# Side-chain replacements in a minibinder against a RelE/ParE family toxin

The starting design is a 79-residue minibinder with three helices and a short strand, set against a type II toxin-antitoxin system RelE/ParE family toxin from Actinomycetes.

Target sequence: MTAFARVVLPAHVREQIKAVTDPAVLKAVVQALMMIEENLEFGVPLGTNDVTGDLRGCRKVYVDAPGPDKPRYRLVYWLSPSEAMPRKARVLAFGERRGLRAYDLAVGSYNADRLSQGQPPVEQLSDAELGLTD

Starting binder: SRRRRERKKERFRRLLRELEEAYGEVFPDDPDDDDDIDLVTFFRELFDDFPPPFYGGDGFFDALFELYRRYLRRLRRLA

Here is the predicted structure of the unmutated complex.
Amino acid sequence: MTAFARVVLPAHVREQIKAVTDPAVLKAVVQALMMIEENLEFGVPLGTNDVTGDLRGCRKVYVDAPGPDKPRYRLVYWLSPSEAMPRKARVLAFGERRGLRAYDLAVGSYNADRLSQGQPPVEQLSDAELGLTD
Amino acid sequence: SRRRRERKKERFRRLLRELEEAYGEVFPDDPDDDDDIDLVTFFRELFDDFPPPFYGGDGFFDALFELYRRYLRRLRRLA
């Protein structure tokens, strides 16, 4: 079999994406999801140093309409059941890049997934450490 | 007219079903979790929730089909 992972989207992620009112952003989200599905290395690996939570094992993709400004949005996903056995690309969260909201949502979703696979939860930083109180 | 718009919506729904069938040949297994849907099922959900005027008419759907067609071609080369 080829080295690609099927993108899957839980309901809360689909609702987060559908909250977008700008069709150019929605198009960019669709493109990013297709690129995730066709290329196991497309997203940028996360860690504890690159984010305010422990999202090792997850990846991110920045998303916005084309333009000169920094992307407004982030998708966070993981290759399930693992990077070594990447059967699915399970999307954990979609949200604005500013304020680290997407990462906070992703940690919660990732811990639910880890629990369902018999794994211990990952460490979650406080709201202050995540910048969600700004 | 309303009737013309409804025929256009039905035509796009048939095309999305055909795309879902082709996608299922590449990914034949169902998702494990009841809450999950696959990408092409999500495209149908988006189409149902955001009617053609929101997507800028035929131009949006042409772009969506091109992206999906390129995706299927790539996966067939990899398979």
């Amino acid at each position: 079999m080829t080295a690609f992972a099927r993108v899957v989207l839980p309901a809360h992620v689909r609702e987060q994406i559908k909250a977008v009112t700008d069709p150019a952003v929605l198009k960019a989200v669709v493109q990013a999801l297709m690129m995730i599905e066709e290329n196991l290395e497309f997203g940028v690996p996360l860690g504890t140093n690159d984010v305010t939570g422990d999202l090792r094992g997850c990846r991110k993709v920045y998303v916005d309409a084309p333009g000169p400004d920094k992307p407004r949005y982030r998708l966070v996903y993981w290759l399930s059941p693992s990077e070594a056995m990447p059967r699915k690309a399970r999307v954990l969260a979609f949200g604005e890049r500013r304020g680290l909201r997407a990462y906070d949502l992703a940690v919660g979703s990732y811990n639910a997934d880890r629990l369902s696979q018999g794994q211990p939860p990952v460490e979650q930083l406080s709201d202050a450490e995540l910048g969600l109180t700004d | 007219s309303r009737r013309r718009r409804e025929r256009k919506k039905e035509r796009f729904r048939r095309l999305l079903r055909e795309l879902e069938e082709a996608y299922g040949e590449v990914f034949p297994d169902d998702p494990d979790d009841d809450d999950d849907i696959d990408l092409v099922t999500f495209f149908r959900e988006l189409f149902d929730d955001f009617p053609p005027p929101f997507y800028g008419g035929d131009g949006f759907f042409d772009a969506l089909f091109e992206l999906y067609r390129r995706y299927l071609r790539r996966l067939r080369r990899l398979a």

The binder's strand pairs with the target's backbone at Leu9, and the acidic loop before it faces target Arg87, Lys88 and Arg90. Its second helix covers a nonpolar patch including target Leu26, Val30, Leu33 and Met34, while its first and third helices reach target Glu37. All structures and outcomes here are computed, and none comes from an experiment.

Each variant is compared with the baseline, the best design up to that point. Replaced residues always belong to the binder.

## Asp38 to Phe, Leu78 to Phe

Asp38, on the strand, forms a salt bridge with target Arg6, and Leu78, ending the third helix, rests on target Phe4. Predicted affinity decreases sharply, so the starting design remains the baseline. The variant has no reliable pose. Trading a charge pair for a bulky ring could be responsible, but the replacements cannot be separated.

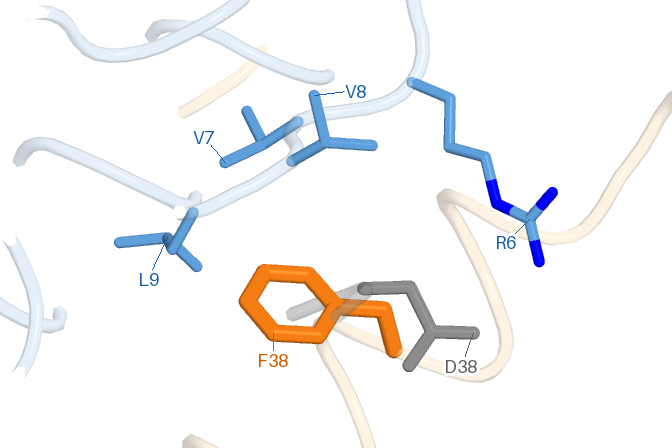
Asp38 to Phe near target Arg6, Val7, Val8 and Leu9, overlaid on the earlier pose, with the old side chain gray, the new one orange and target residues blue. The close-ups each come from a single predicted structure, whose polar contacts are dashed; a bond that most other predictions lack is treated as absent in the text.

## Phe43 to Tyr, Leu78 to Met

Phe43, in the second helix, lies against target Val30 and Met34, while Leu78 touches target Phe4. The variant ranks about the same and is not kept. Tyr43 holds both contacts, suggesting room for a hydroxyl. Met78 lets go of the target, so that contact appears dispensable.

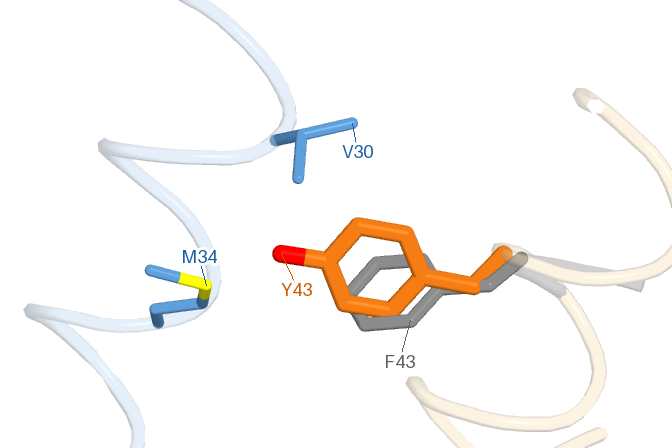
Phe43 to Tyr beside target Val30 and Met34.

## Phe43 to Leu, Gly59 to Ala

Phe43 again starts on target Val30 and Met34, and Gly59, in the third helix, has no lasting contact. Computed binding goes up, and this becomes the baseline. Leu43 touches only Val30 and Ala59 stays off the target, but binder Tyr55 and Phe60 gain target Pro23, and binder Tyr71 gains Met34. The smaller leucine may let its neighbors settle closer, or alanine may steady the helix.

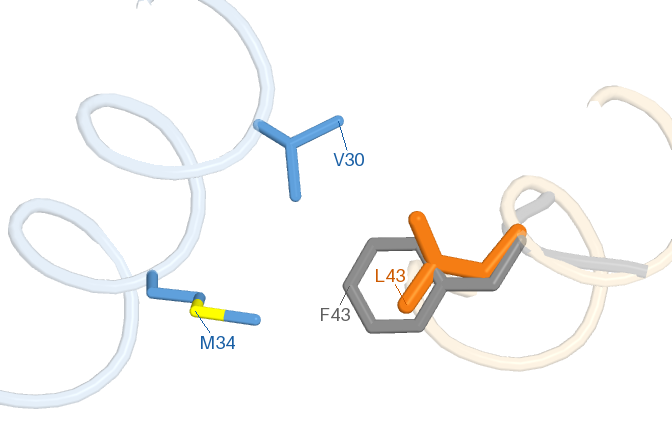
Phe43 to Leu beside target Val30 and Met34.

## Asp35 to Ser, Leu46 to Met

Loop residue Asp35 sits on target Pro10 and Ala11 and hydrogen bonds to Ala11 and Arg14. Leu46, in the second helix, grazes target Lys18 and Val30. This pair is a much poorer predicted binder and is dropped. Ser35 loses its hold, and Met46 only brushes Val30. Loosening the loop beside the strand is a plausible cause, though methionine may contribute.

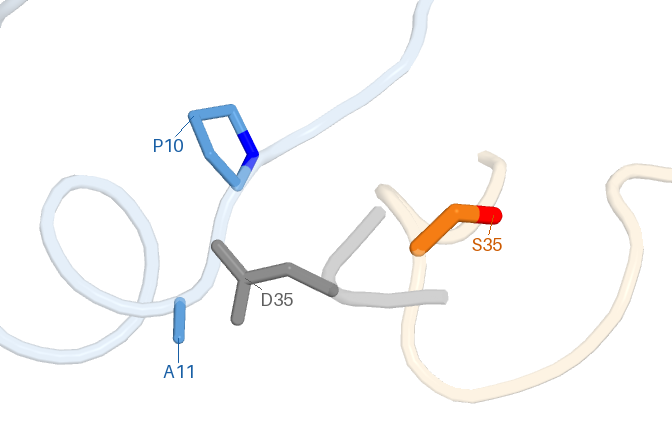
Asp35 to Ser near target Pro10 and Ala11.

## Tyr23 to Asn, Asp30 to Glu

Tyr23, in the first helix, leans on target Glu37 and hydrogen bonds to it. Loop residue Asp30 just reaches target Arg6. The variant is predicted to bind worse, and the baseline stands. Both new residues merely skim Arg6. Since position 30 changes little, the likelier cause is that asparagine is too short to reach Glu37.

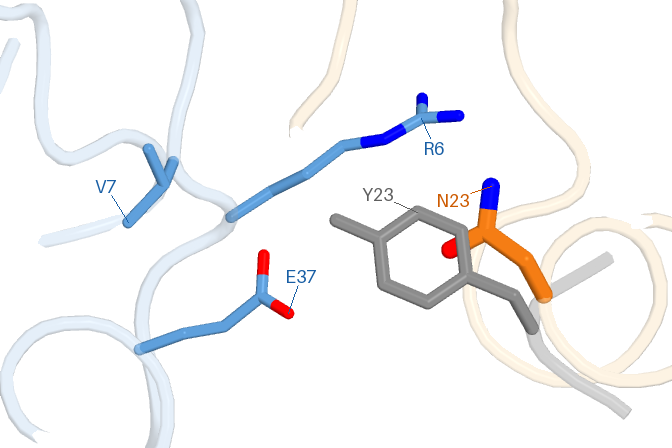
Tyr23 to Asn near target Arg6, Val7 and Glu37.

## Tyr23 to Phe, Phe42 to Gln

Tyr23 offers its hydroxyl to target Glu37, and Phe42, in the second helix, nestles among target Leu9, Arg14, Ile17 and Leu33. Computed binding goes down steeply, and neither replacement is kept. No dependable pose emerges. A polar amide should suit that largely greasy pocket poorly, although the missing hydroxyl could also matter.

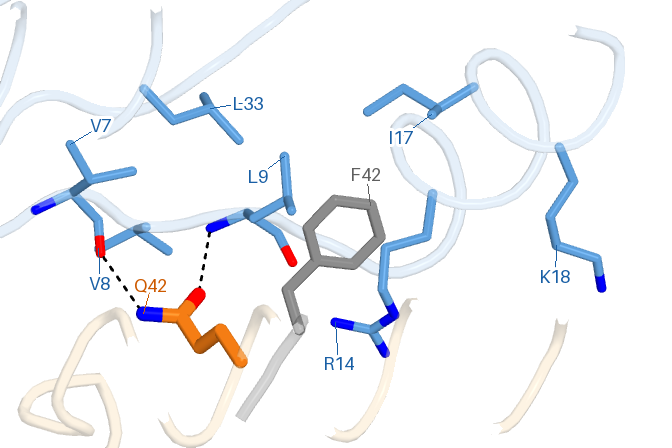
Phe42 to Gln among target residues including Leu9, Arg14, Ile17 and Leu33.

## Leu39 to Arg, Tyr55 to Asn

Leu39, opening the second helix, makes a backbone hydrogen bond with target Val7 and touches Val7, Leu33 and Met34. Loop residue Tyr55 covers target Pro23 and Leu26. The variant ranks far worse and is set aside. Arg39 keeps those contacts and adds a salt bridge to target Glu37, while Asn55 detaches. The new bridge probably cannot repay a charge in nonpolar surroundings, the lost ring, or both.

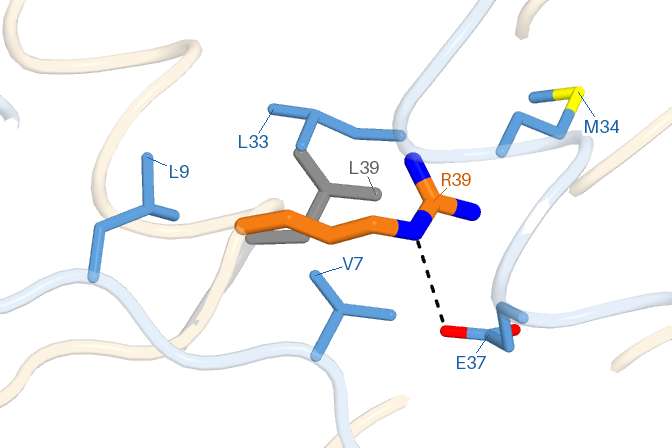
Leu39 to Arg near target Val7, Leu9, Leu33, Met34 and Glu37.

## Phe27 to Asp, Leu46 to Lys

Phe27, just after the first helix, spans target Phe4, Ala5, Arg6 and Glu37. Leu46 lightly touches target Lys18 and Val30. Predicted affinity decreases greatly, leaving the baseline in place. The pose is too uncertain to read, but each replacement could put like charges together: Asp27 near Glu37, and Lys46 near Lys18.

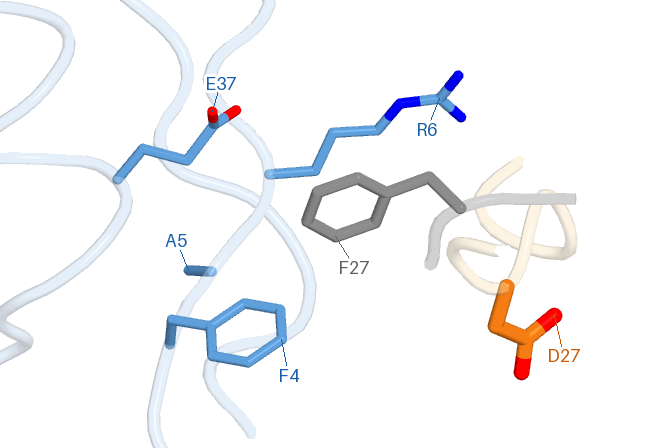
Phe27 to Asp, overlaid on the earlier pose, near target Phe4, Ala5, Arg6 and Glu37.

## Tyr23 to Lys, Asp35 to Leu

Tyr23 bonds to target Glu37, and Asp35 engages target Pro10, Ala11 and Arg14. The result is a far poorer predicted binder, which is discarded. Lys23 finds no stable partner, and binder Tyr71 also loses its hydrogen bond to Glu37. Leu35 makes backbone bonds to Ala11 and Arg14 but no longer packs there. As with serine, the aspartate's fit may be missed, though lysine could share the cost.

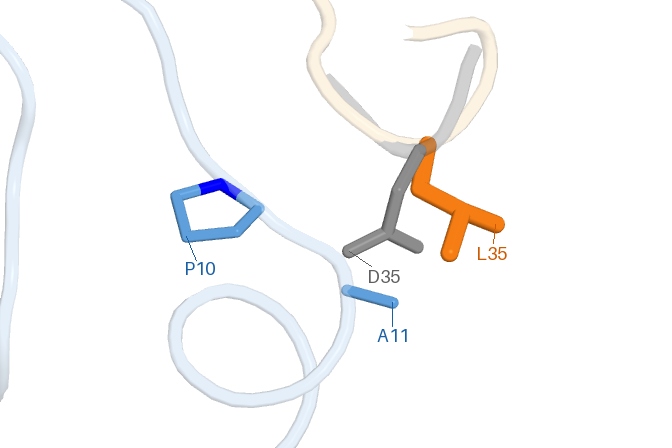
Asp35 to Leu near target Pro10 and Ala11.

## Asp32 to Gln, Phe60 to Trp

Loop residue Asp32 pairs with target Lys88, and Phe60, in the third helix, lies on target Pro23 and Lys27. Predicted affinity increases, giving a new baseline. Gln32 gives up the salt bridge, Trp60 keeps both partners, and binder Leu43 gains target Met34. The larger ring may cover more surface, or the acidic loop may benefit from less internal repulsion.

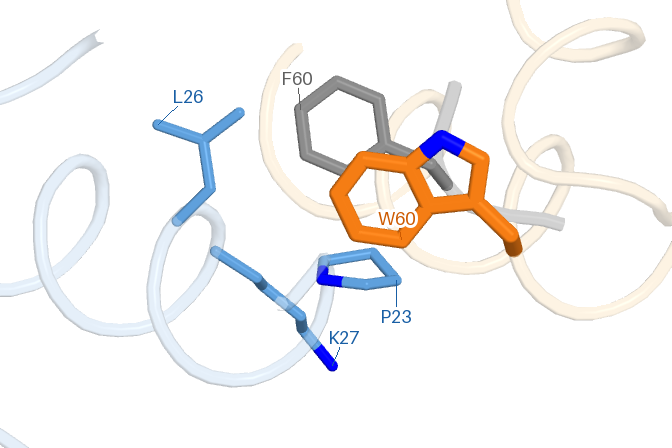
Phe60 to Trp near target Pro23, Leu26 and Lys27.

## Tyr23 to Leu, Asp36 to Phe

In this baseline Tyr23 contacts and hydrogen bonds to target Arg6. Asp36, on the strand, touches target Val8 and pairs with Arg90. The variant ranks worse and is not adopted. Leu23 hardly reaches Arg6, whereas Phe36 spreads over target Val8, Leu9, Pro10, Arg90 and Asp113. Broader contact apparently fails to offset the lost polar bonds.

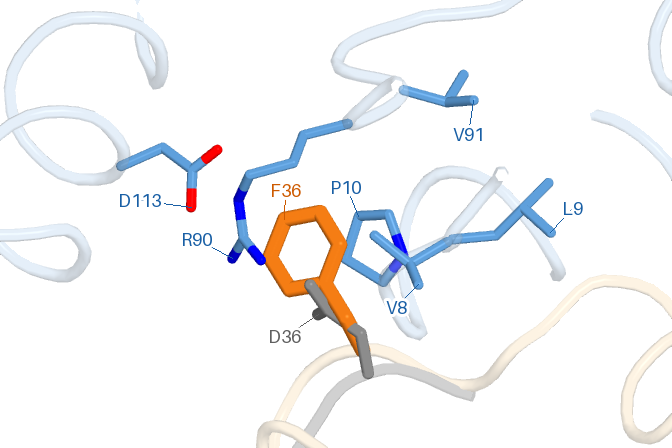
Asp36 to Phe near target Val8, Leu9, Pro10, Arg90 and Asp113.

## Asp38 to Phe, Leu67 to Phe

Asp38 pairs with target Arg6, and Leu67, in the third helix, fits against target Val30, Gln31 and Met34. This variant is predicted to bind much worse and is dropped. It has no trustworthy pose, like the earlier Phe38 variant. That casts suspicion on the shared replacement, although Phe67 may also crowd the target's helix.

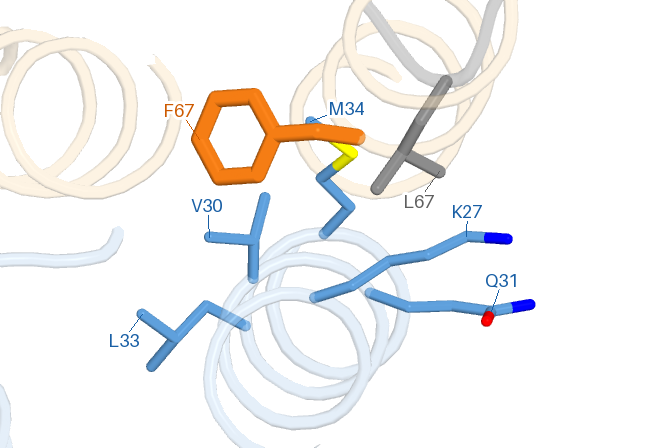
Leu67 to Phe, overlaid on the earlier pose, near target Val30, Gln31 and Met34.

## Asp33 to Gln, Leu67 to Ile

Loop residue Asp33 only brushes target Lys88, while Leu67 meets target Val30, Gln31 and Met34. Computed binding is essentially unchanged, as is the baseline. Gln33 makes no lasting contact, and Ile67 exchanges Val30 for target Lys27. The loop charge seems expendable, and an aliphatic residue of the same size appears to serve at 67.

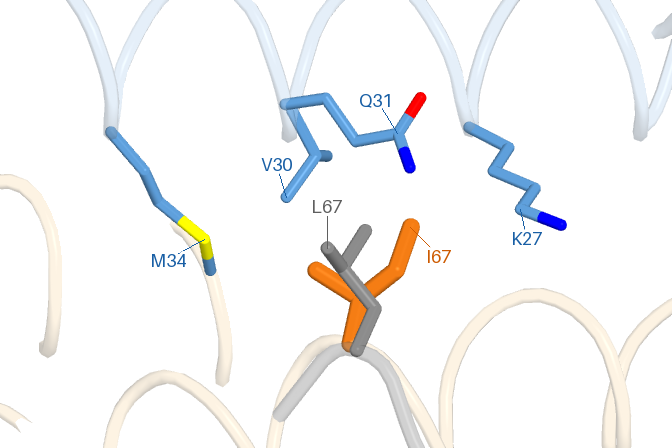
Leu67 to Ile near target Lys27, Val30, Gln31 and Met34.

## Ile37 to Val, Trp60 to Met

Ile37 pairs its backbone with target Leu9 and rests on target Arg14. Trp60 covers target Pro23 and Lys27. The variant is a better predicted binder and takes over as the baseline. Val37 preserves both interactions, Met60 adds target Ala24, and binder Leu64 gains Lys27. Valine suits strands, and flexible methionine may follow the target's helix more closely than a ring. Either could account for the gain.

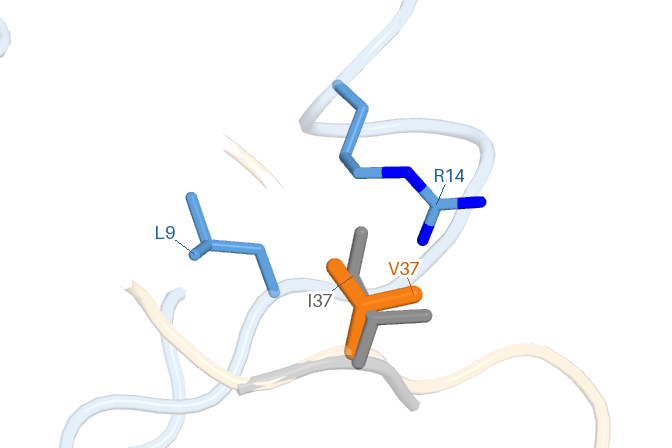
Ile37 to Val beside target Leu9 and Arg14.

## Phe27 to Tyr, Leu78 to Arg

Phe27 touches target Phe4, Arg6 and Glu37, with a backbone bond to Arg6, and Leu78 also meets Phe4. Predicted affinity stays about level, so neither is carried forward. Tyr27 retains only its packing on Arg6 and Glu37. Arg78 keeps Phe4 and forms a salt bridge with Glu37. Gains and losses may cancel.

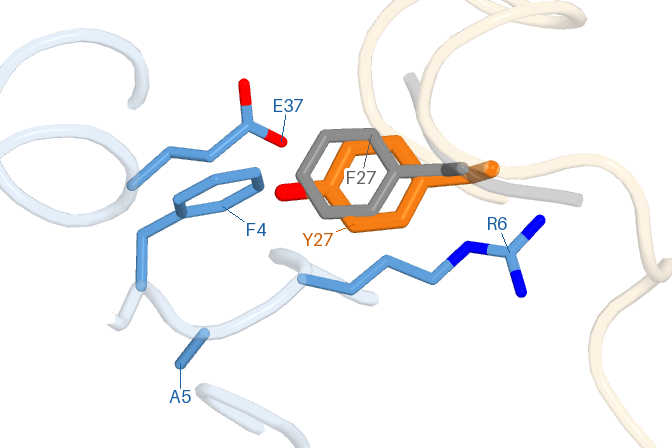
Phe27 to Tyr near target Phe4, Ala5, Arg6 and Glu37.

## Tyr23 to Lys, Tyr55 to Lys

Tyr23 now only skims target Arg6, Val7 and Glu37, while Tyr55 rests on target Pro23. Computed binding goes down by a wide margin, and the baseline holds. Lys23 forms a salt bridge with Glu37, but binder Phe27 and Pro28 lose their backbone bonds to Arg6, and Lys55 leaves the target. The tyrosines may help shape the binder in ways lysine cannot.

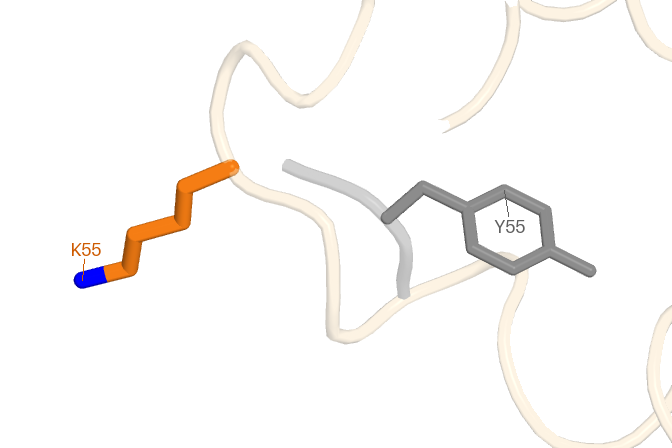
Tyr55 to Lys, with the old binder overlaid on the new pose and no target residue close enough to draw.

## Phe50 to Val, Leu64 to Met

Loop residue Phe50 lies on target Lys18, and Leu64, in the third helix, on target Lys27. The variant ranks about equally and is not kept. Val50 grazes Lys18 and target Leu26, while Met64 maintains its contact. Both sites seem to tolerate other nonpolar shapes.

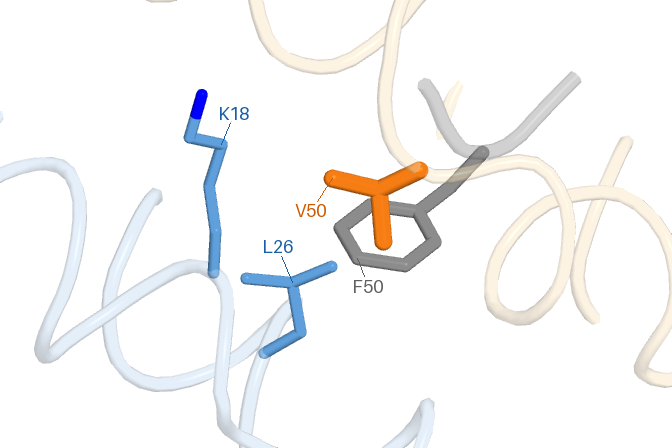
Phe50 to Val near target Lys18 and Leu26.

## The best design and what the target wants

The best design comes from the Ile37 to Val, Trp60 to Met variant. Relative to the start it carries Gln32, Val37, Leu43, Ala59 and Met60, and it is predicted to bind far better, with a confidently modelled interface.

Final binder: SRRRRERKKERFRRLLRELEEAYGEVFPDDPQDDDDVDLVTFLRELFDDFPPPFYGGDAMFDALFELYRRYLRRLRRLA

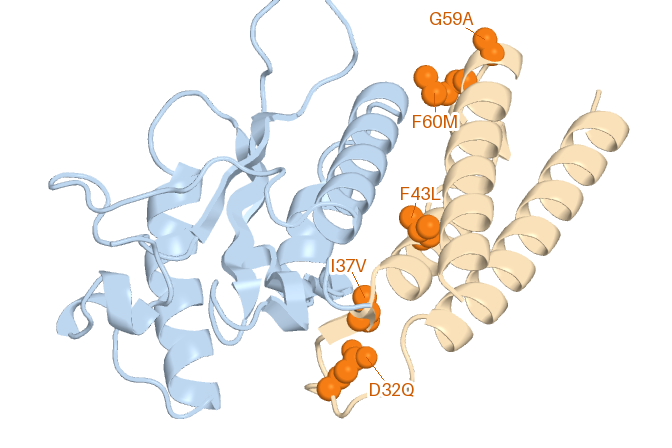
The whole final complex, with the target pale blue, the binder pale orange and side chains that differ from the start as orange spheres.

Because replacements came in pairs, preferences at single positions are inferences. The predictions favor backbone pairing from binder Val37 and Leu39 to target Leu9 and Val7, next to a nonpolar core. In that core, binder Phe42 fills the pocket by target Leu9, Ile17 and Leu33, and medium aliphatic residues at 39, 43 and 67 cover the patch around target Val30 and Met34. At the edges, they favor methionine at 60 and tyrosine at 55 by target Pro23, an aromatic ring at 27 by target Arg6, and tyrosine at 23.

Aspartates at binder 35, 36 and 38, near target Arg14, Arg90 and Arg6, look worth keeping, while those at 32 and 33 appear optional. Binder Glu45 and Asp49 pair with target Lys18, and Tyr71 and Arg74 with target Glu37 and Glu38, though none of these was varied. The predictions argue against polar or charged residues at binder 39, 42, 46 and 55, aspartate at 27, and bulky rings in place of the strand's aspartates. An added salt bridge or a wider contact does not by itself make a better predicted binder.